Mutating a minibinder against arsenate reductase

The target is arsenate reductase from Lactobacillaceae.

Target sequence: MLKFYYNANTPSKRKAIKWLDEQEIEYEVRNINFKPLDEEEITHIMHLSTEGTDQIVSKRSKVMKQLNVALSKLSFNGLVKLIKENQGILKSPILIDDDKLMTGFDSEQAGMFIPPKKRRLEMRSLLSRLIVNDPLLN

Starting binder sequence: MTEEEARRLYLRAAKLIGKEEKKFTKEDIIEGLYKVLKVIKRYSDDEVAKEFEDIWEDFAEKAKDANKKEAVKILKKLIKELEQ

Computed backbone of the complex, before any changes:
Amino acid sequence: MLKFYYNANTPSKRKAIKWLDEQEIEYEVRNINFKPLDEEEITHIMHLSTEGTDQIVSKRSKVMKQLNVALSKLSFNGLVKLIKENQGILKSPILIDDDKLMTGFDSEQAGMFIPPKKRRLEMRSLLSRLIVNDPLLN
Amino acid sequence: MTEEEARRLYLRAAKLIGKEEKKFTKEDIIEGLYKVLKVIKRYSDDEVAKEFEDIWEDFAEKAKDANKKEAVKILKKLIKELEQ
Repeated sequence: MLKFYYNANTPSKRKAIKWLDEQEIEYEVRNINFKPLDEEEITHIMHLSTEGTDQIVSKRSKVMKQLNVALSKLSFNGLVKLIKENQGILKSPILIDDDKLMTGFDSEQAGMFIPPKKRRLEMRSLLSRLIVNDPLLN
Repeated sequence: MTEEEARRLYLRAAKLIGKEEKKFTKEDIIEGLYKVLKVIKRYSDDEVAKEFEDIWEDFAEKAKDANKKEAVKILKKLIKELEQ
């Protein structure tokens, strides 16, 4: 199940929701200001991040500047606790499933959340408009 | 299939894929165009088949080394070249 976490109603959040709805992708939305992420959920985000804190923490956020903390000096558990206690520092939105993560909204990368079977059917349908009854495409 | 017919088919395929690119990974795009190449090769002589095989291979090599955003730019450039 695709999870959609947000902490603010940004233009990126609105674009992502619109895109998911247009693609008819099933997702669960969660405002983390009202239902905060737990340690397991934060750990999952951290494990999927390919760029570490640069991908998941908004270093320019007001909260992050007030904390005045060198993220690179924190242990893994220290970072989990920091995020748990200050979830406003997370980039928003966060799109995550079992094995994929996107922070913010990048329409060119978002296709990874479309199921592979659906993407293959979409391509087959698209190309069938050009090449009717070709067994190589069916 | 004449070269002109093959060019028109490949161009239409590239345009349709480009219009819907947000639904696809770059790998889906490469494979989608390969399917069109297979149809072209099936119904064309060796000269036309080779021409479009070269076009597809050039796209695939450039796109494999690129991220999705750049691969879409390469596809749009190919579309413009085919329209000429």

All structures and mutational effects described here come from computation, and none has been measured in an experiment.

The first candidate carries I29E, in helix 2 of the binder, and ranks lower than the starting design. Neither sequence can be placed reliably on the target, so contacts cannot explain the difference. A charge in place of a hydrophobic side chain might disturb the binder's own core. The starting design remains the template, meaning the best design so far, on which each new candidate is built.

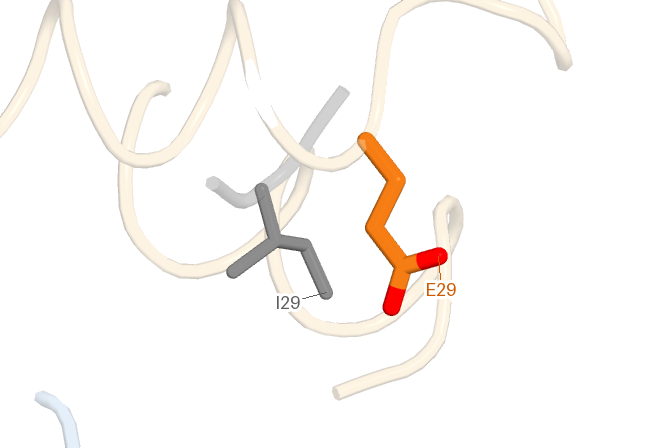
I29E with the old binder laid onto the new pose and no target residue near enough to draw; close-ups show the old side chain in gray, the new in orange and target residues in blue. Only one of the repeated predictions is pictured each time, with dashes for its possible hydrogen bonds; some don't hold up in repeat predictions, and the text doesn't count them.

The next candidate combines K22D in helix 1 with R42K in helix 2, and the predicted effect is neutral. One mutation reverses a charge and the other conserves it. The binding mode stays uncertain, and neither is kept.

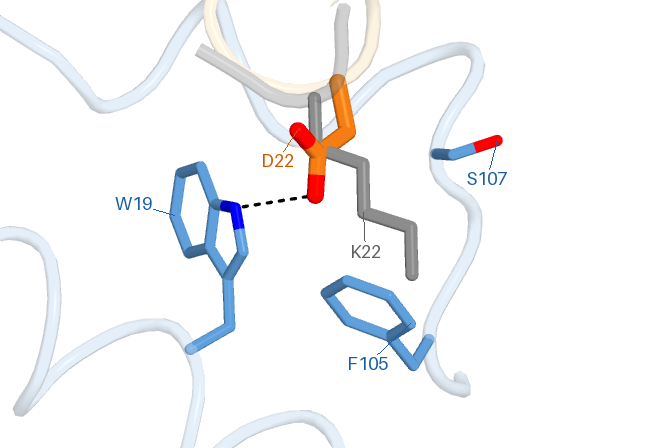
K22D with target residues Trp19, Phe105 and Ser107.

L9M and E21D, both in helix 1, together leave the ranking about where it was. These are conservative exchanges, one hydrophobic and one acidic, and the binder still has no dependable position on the target.

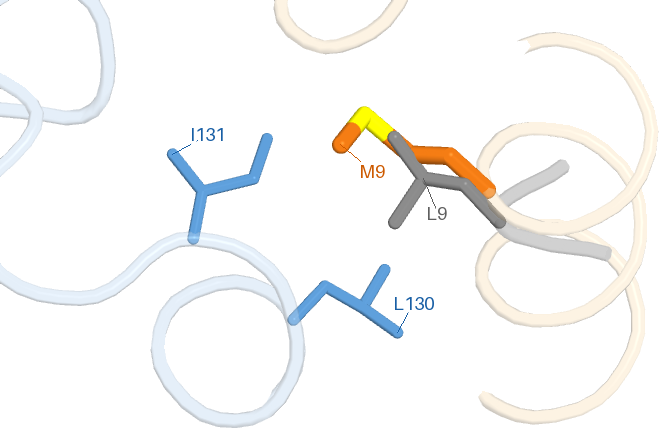
L9M with target residues Leu130 and Ile131.

Pairing K23T in helix 1 with K35I in helix 2 is predicted to be neutral. Two positive charges give way to branched, uncharged side chains, but no trustworthy interface emerges. Both lysines stay.

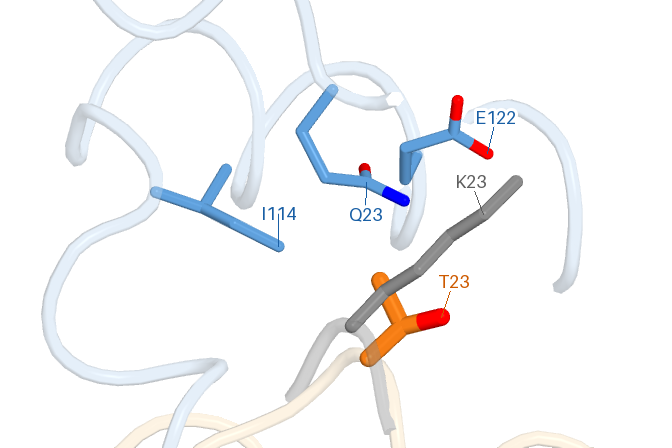
K23T with target residues Gln23, Ile114 and Glu122.

With L16P in helix 1 and K68L in helix 4, the candidate ranks lower. Proline lacks the backbone amide hydrogen that a helix uses for hydrogen bonding, which makes it a plausible cause. However, the two mutations are not tested separately, and there is no reliable complex to inspect.

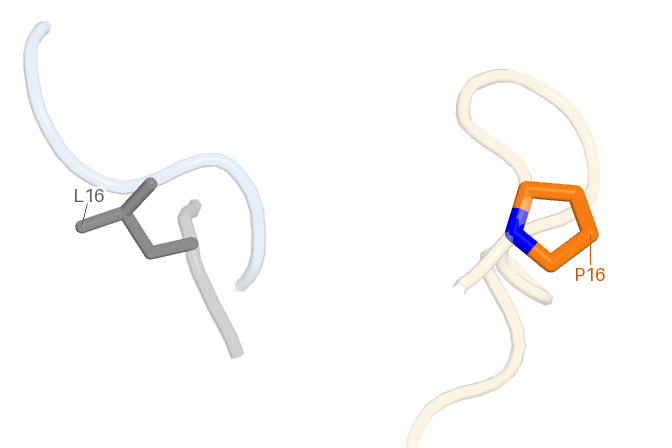
L16P with the old binder laid onto the new pose and no target residue near enough to draw.

For F24L, in the loop between helices 1 and 2, the predicted effect is negative. Leucine preserves the hydrophobic character but gives up the broad aromatic ring. The lost surface may matter, although the placement is too uncertain both before and after to show how. The template keeps Phe24.

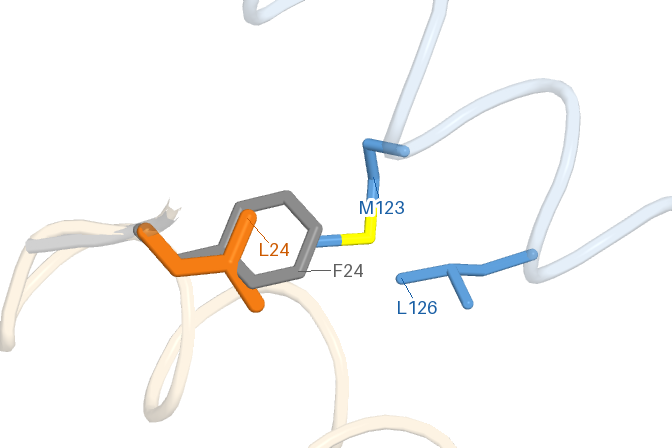
F24L with the old binder laid onto the new pose, showing target residues Met123 and Leu126.

The combination of E20N in helix 1 and T25V in the following loop is predicted to be beneficial. For the first time, the binder takes up a well-defined position. Its Asn20 rests against target Leu126, and its Val25 against target Met112 and Arg119, all in helical parts of the target. Asparagine removes a negative charge beside a leucine, while valine replaces the hydroxyl of threonine with a methyl group that suits methionine and the aliphatic stem of arginine. Both changes plausibly make these surfaces easier to bury, but the credit cannot be divided between them. This double mutant becomes the template.

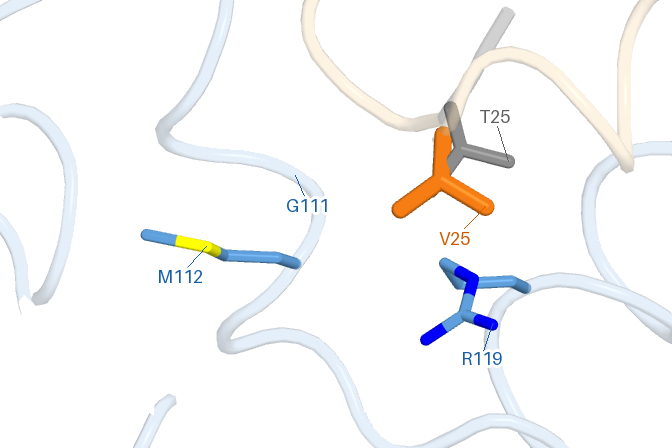
T25V with target residues Gly111, Met112 and Arg119.

K23R, in helix 1, ranks about level with the new template. Binder Lys23 lies along target Glu122 and forms a salt bridge with it, whereas arginine keeps the contact without the bridge. Elsewhere, binder Met1 and Leu9 gain contact with target Leu137, and binder Glu5 meets target Leu136 as binder Arg42 leaves it. These shifts bring no net advantage, and lysine is retained.

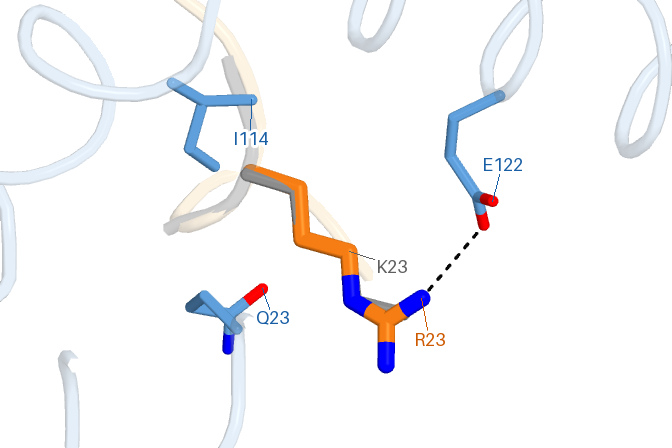
K23R with target residues Gln23, Ile114 and Glu122.

At the neighboring position in helix 1, K22T is predicted to be neutral. Like the lysine, binder Thr22 touches target Ser107 and makes a backbone-to-backbone hydrogen bond with target Gly111. It also adds a hydrogen bond to target Trp19. A bond between backbones needs no particular side chain, which may explain the tolerance. The extra bond brings no evident gain, and the mutation is not carried forward.

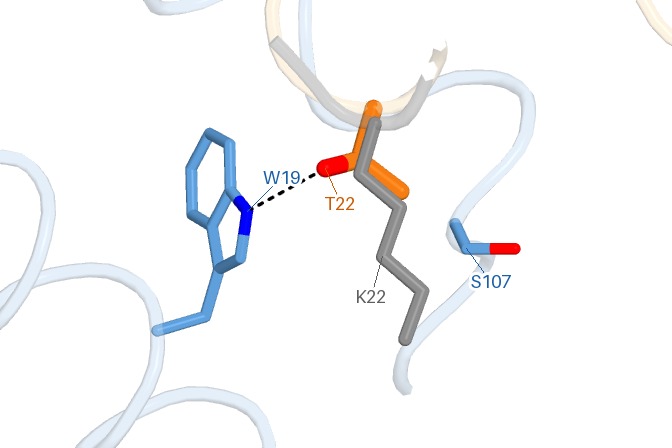
K22T with target residues Trp19 and Ser107.

The candidate with Y43H, in helix 2, has a higher predicted affinity. Binder Tyr43 only grazes Asp134, in a target loop, whereas histidine forms a hydrogen bond with it. The shorter ring probably places a donor at a better distance from the carboxylate. A contact between binder Lys69 and target Glu108 disappears, but the balance is favorable, and His43 joins Asn20 and Val25 in the template.

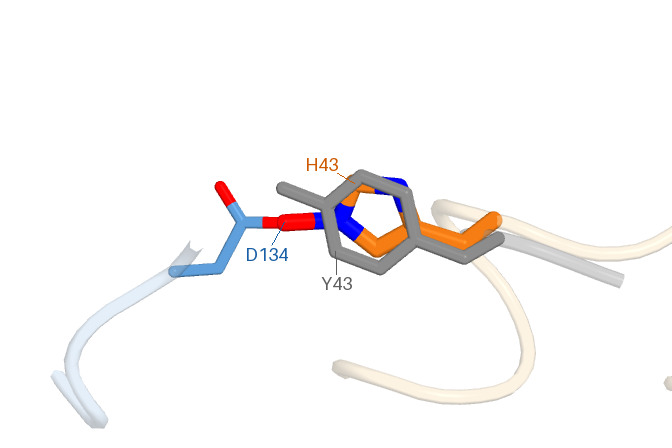
Y43H with target residue Asp134.

K23R is tried again in this background, and the ranking hardly moves. The lysine's close contact and salt bridge with target Glu122 give way to glancing contacts with target Gln23, Gly111, Ile114, Arg119 and Glu122. Losing the bridge at so little cost suggests that it contributes only modestly. Lys23 stays.

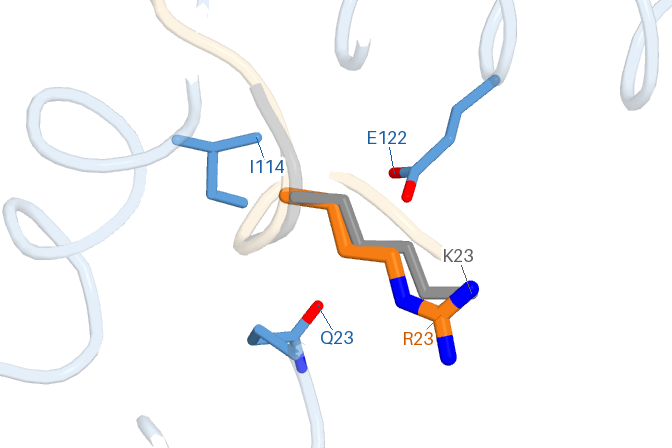
K23R with target residues Gln23, Ile114 and Glu122.

K35I, now alone in helix 2, has a neutral predicted effect. Binder Lys35 has no persistent partner on the target in this template, and isoleucine settles against target Leu127. The pairing is chemically sensible, yet an added hydrophobic contact need not improve a design. The template is unchanged.

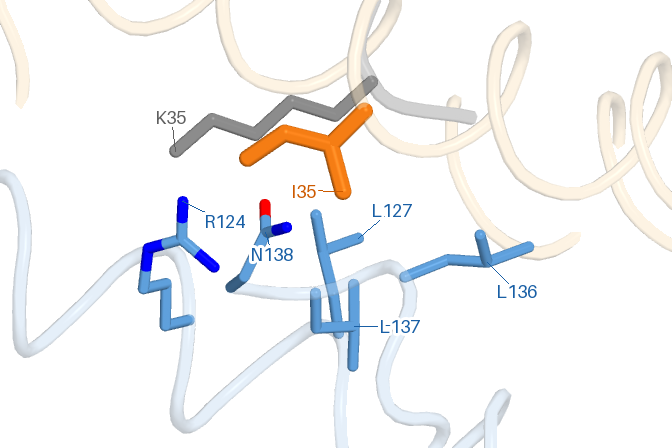
K35I with target residues Arg124, Leu127, Leu136, Leu137 and Asn138.

Together, L16A in helix 1 and D28R in helix 2 are predicted to be strongly deleterious. In the template, binder Leu16 sits against target Leu126 and Leu130, and binder Asp28 lies against target Arg119 and forms a salt bridge with it. After the mutations, the complex can no longer be modelled with confidence. Alanine is probably too small to cover the two leucines, and arginine would put a positive charge next to another positive charge. Either could account for the loss, and neither is kept.

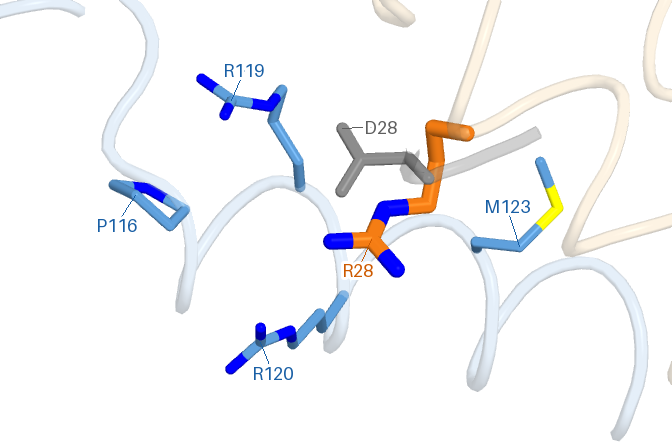
D28R with target residues Pro116, Arg119, Arg120 and Met123.

With E21R, in helix 1, the predicted affinity is much higher. Binder Glu21 has no lasting contact with the target, but arginine reaches Glu108, in a target loop, lying against it and forming a salt bridge. The backbone hydrogen bond between binder Lys22 and target Gly111, seen in earlier models, is also regained. The likely explanation is that the charge reversal turns a possible repulsion into an attraction and steadies the end of the helix. The earlier E21D kept the negative charge and was part of a neutral pair, though in a binder with no settled position. Arg21 enters the template.

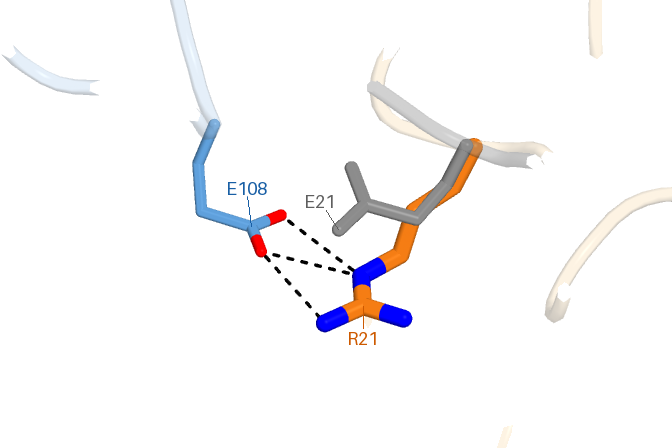
E21R with target residue Glu108.

A candidate bearing L9H in helix 1 and D28Y in helix 2 ranks far lower. The template has binder Leu9 against target Leu130 and Leu137, and binder Asp28 paired with target Arg119, while the mutant has no reliable placement at all. Histidine brings a polar ring to a hydrophobic patch, and tyrosine is bulky and cannot form the salt bridge. Both candidates that replace Asp28 fare badly, which suggests that the acid matters, but each also changes a contacting leucine, so its role is not isolated. Leu9 and Asp28 remain.

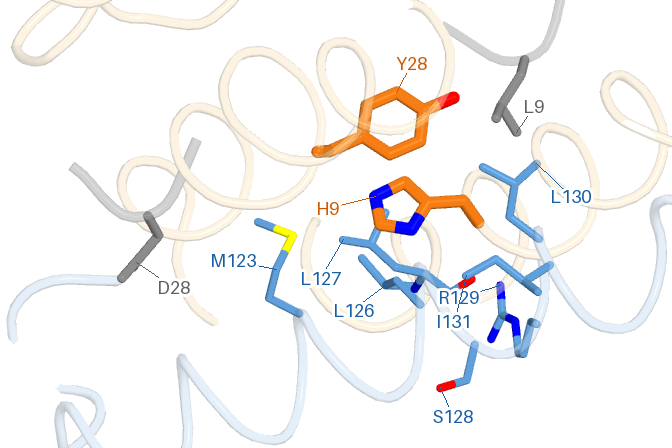
D28Y and L9H with the variant laid onto the earlier design's pose, showing target Met123 and the stretch from Leu126 to Ile131.

On the template containing Arg21, K23R is predicted to be neutral once more. This time the arginine preserves the salt bridge to target Glu122 but loses the lysine's close packing against it. Across three backgrounds the detailed contacts vary while the outcome does not, so the two basic residues appear interchangeable here. Lysine is kept.

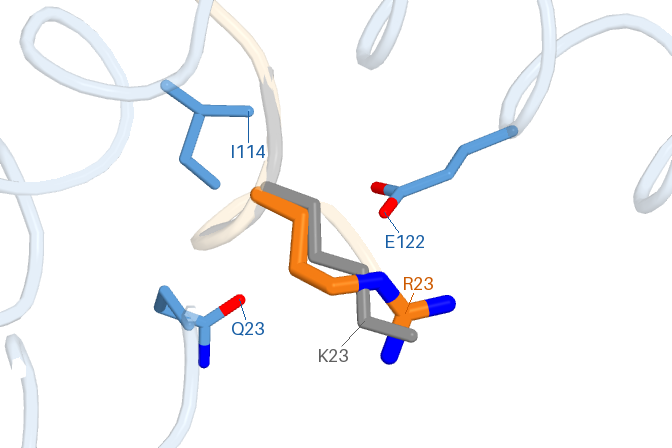
K23R with target residues Gln23, Ile114 and Glu122.

R8E in helix 1 and V39I in helix 2 jointly produce no clear change in predicted affinity. Binder Arg8 forms a salt bridge with target Asp134, and glutamate makes no stable contact in its place. Meanwhile the longer Ile39 reaches target Ile131 and Leu137, which Val39 does not, and binder His43 also meets Leu137. New hydrophobic contact may offset the lost bridge, or both effects may be small. The pair is not adopted.

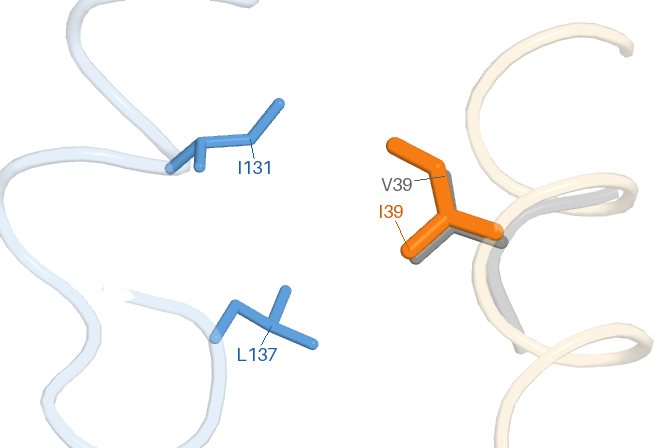
V39I with target residues Ile131 and Leu137.

For E5Q, near the start of helix 1, the predicted effect is neutral. Glutamate and glutamine are nearly the same shape, and both lean against target Leu136. The contact therefore seems not to depend on the charge, and Glu5 stays.

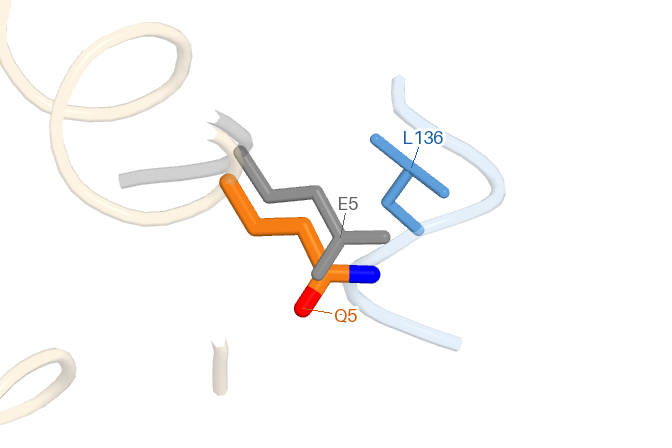
E5Q with target residue Leu136.

E57K, in helix 3, ranks about the same as the template. Neither side chain engages the target consistently, which probably explains why a full charge reversal is tolerated. The backbone hydrogen bond from binder Lys22 to target Gly111 drops out with no evident penalty, so that bond alone is unlikely to explain the benefit of E21R. The mutation is not kept.

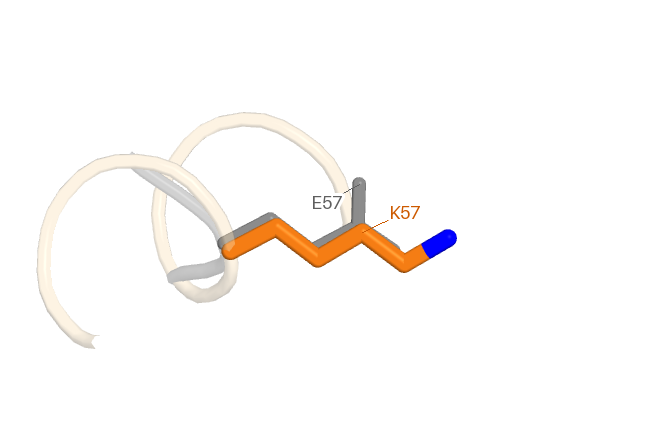
E57K, with no target residue near enough to draw.

The best design overall carries E20N, E21R, T25V and Y43H. It ranks far higher than the starting design, and its interface is predicted with confidence.

Final binder sequence: MTEEEARRLYLRAAKLIGKNRKKFVKEDIIEGLYKVLKVIKRHSDDEVAKEFEDIWEDFAEKAKDANKKEAVKILKKLIKELEQ

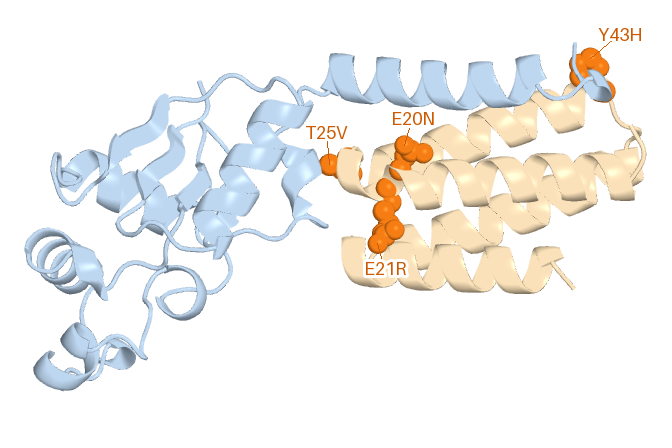
The whole final complex, with the target in pale blue, the binder in pale orange and the side chains that differ from the start as orange spheres.

The predictions favor a binder that covers the hydrophobic surface of the target's C-terminal helices. In the final model, binder Leu9 meets target Leu130 and Leu137, Leu16 meets Leu126, Ile17 meets Met123 and Leu127, and Val36 meets Leu127. The ring of binder Phe24 spans target Arg119, Glu122, Met123 and Leu126. These positions appear to call for substantial nonpolar side chains, although Ile17 and Val36 are never varied. Beside them, the favored pair is an uncharged Asn20 against target Leu126 and a nonpolar Val25 against target Met112 and Arg119.

Around that surface, the predictions favor complementary charges. The clearest case is binder Arg21 opposite target Glu108, and binder Asp28 opposite target Arg119 is worth preserving. Histidine is preferred to tyrosine at binder position 43, although its hydrogen bond to target Asp134 is not a steady feature of the final model, where binder Arg8 pairs with that aspartate. Binder position 23 accepts lysine or arginine near target Glu122, and positions 5, 22, 35 and 57 tolerate the replacements tried.

The predictions disfavor glutamate at binder position 29 and leucine at position 24, both judged before the binder has a settled position. With the caution that these changes come only in pairs, they also argue against a polar residue at position 9, alanine or proline at position 16, and removal of the negative charge at position 28.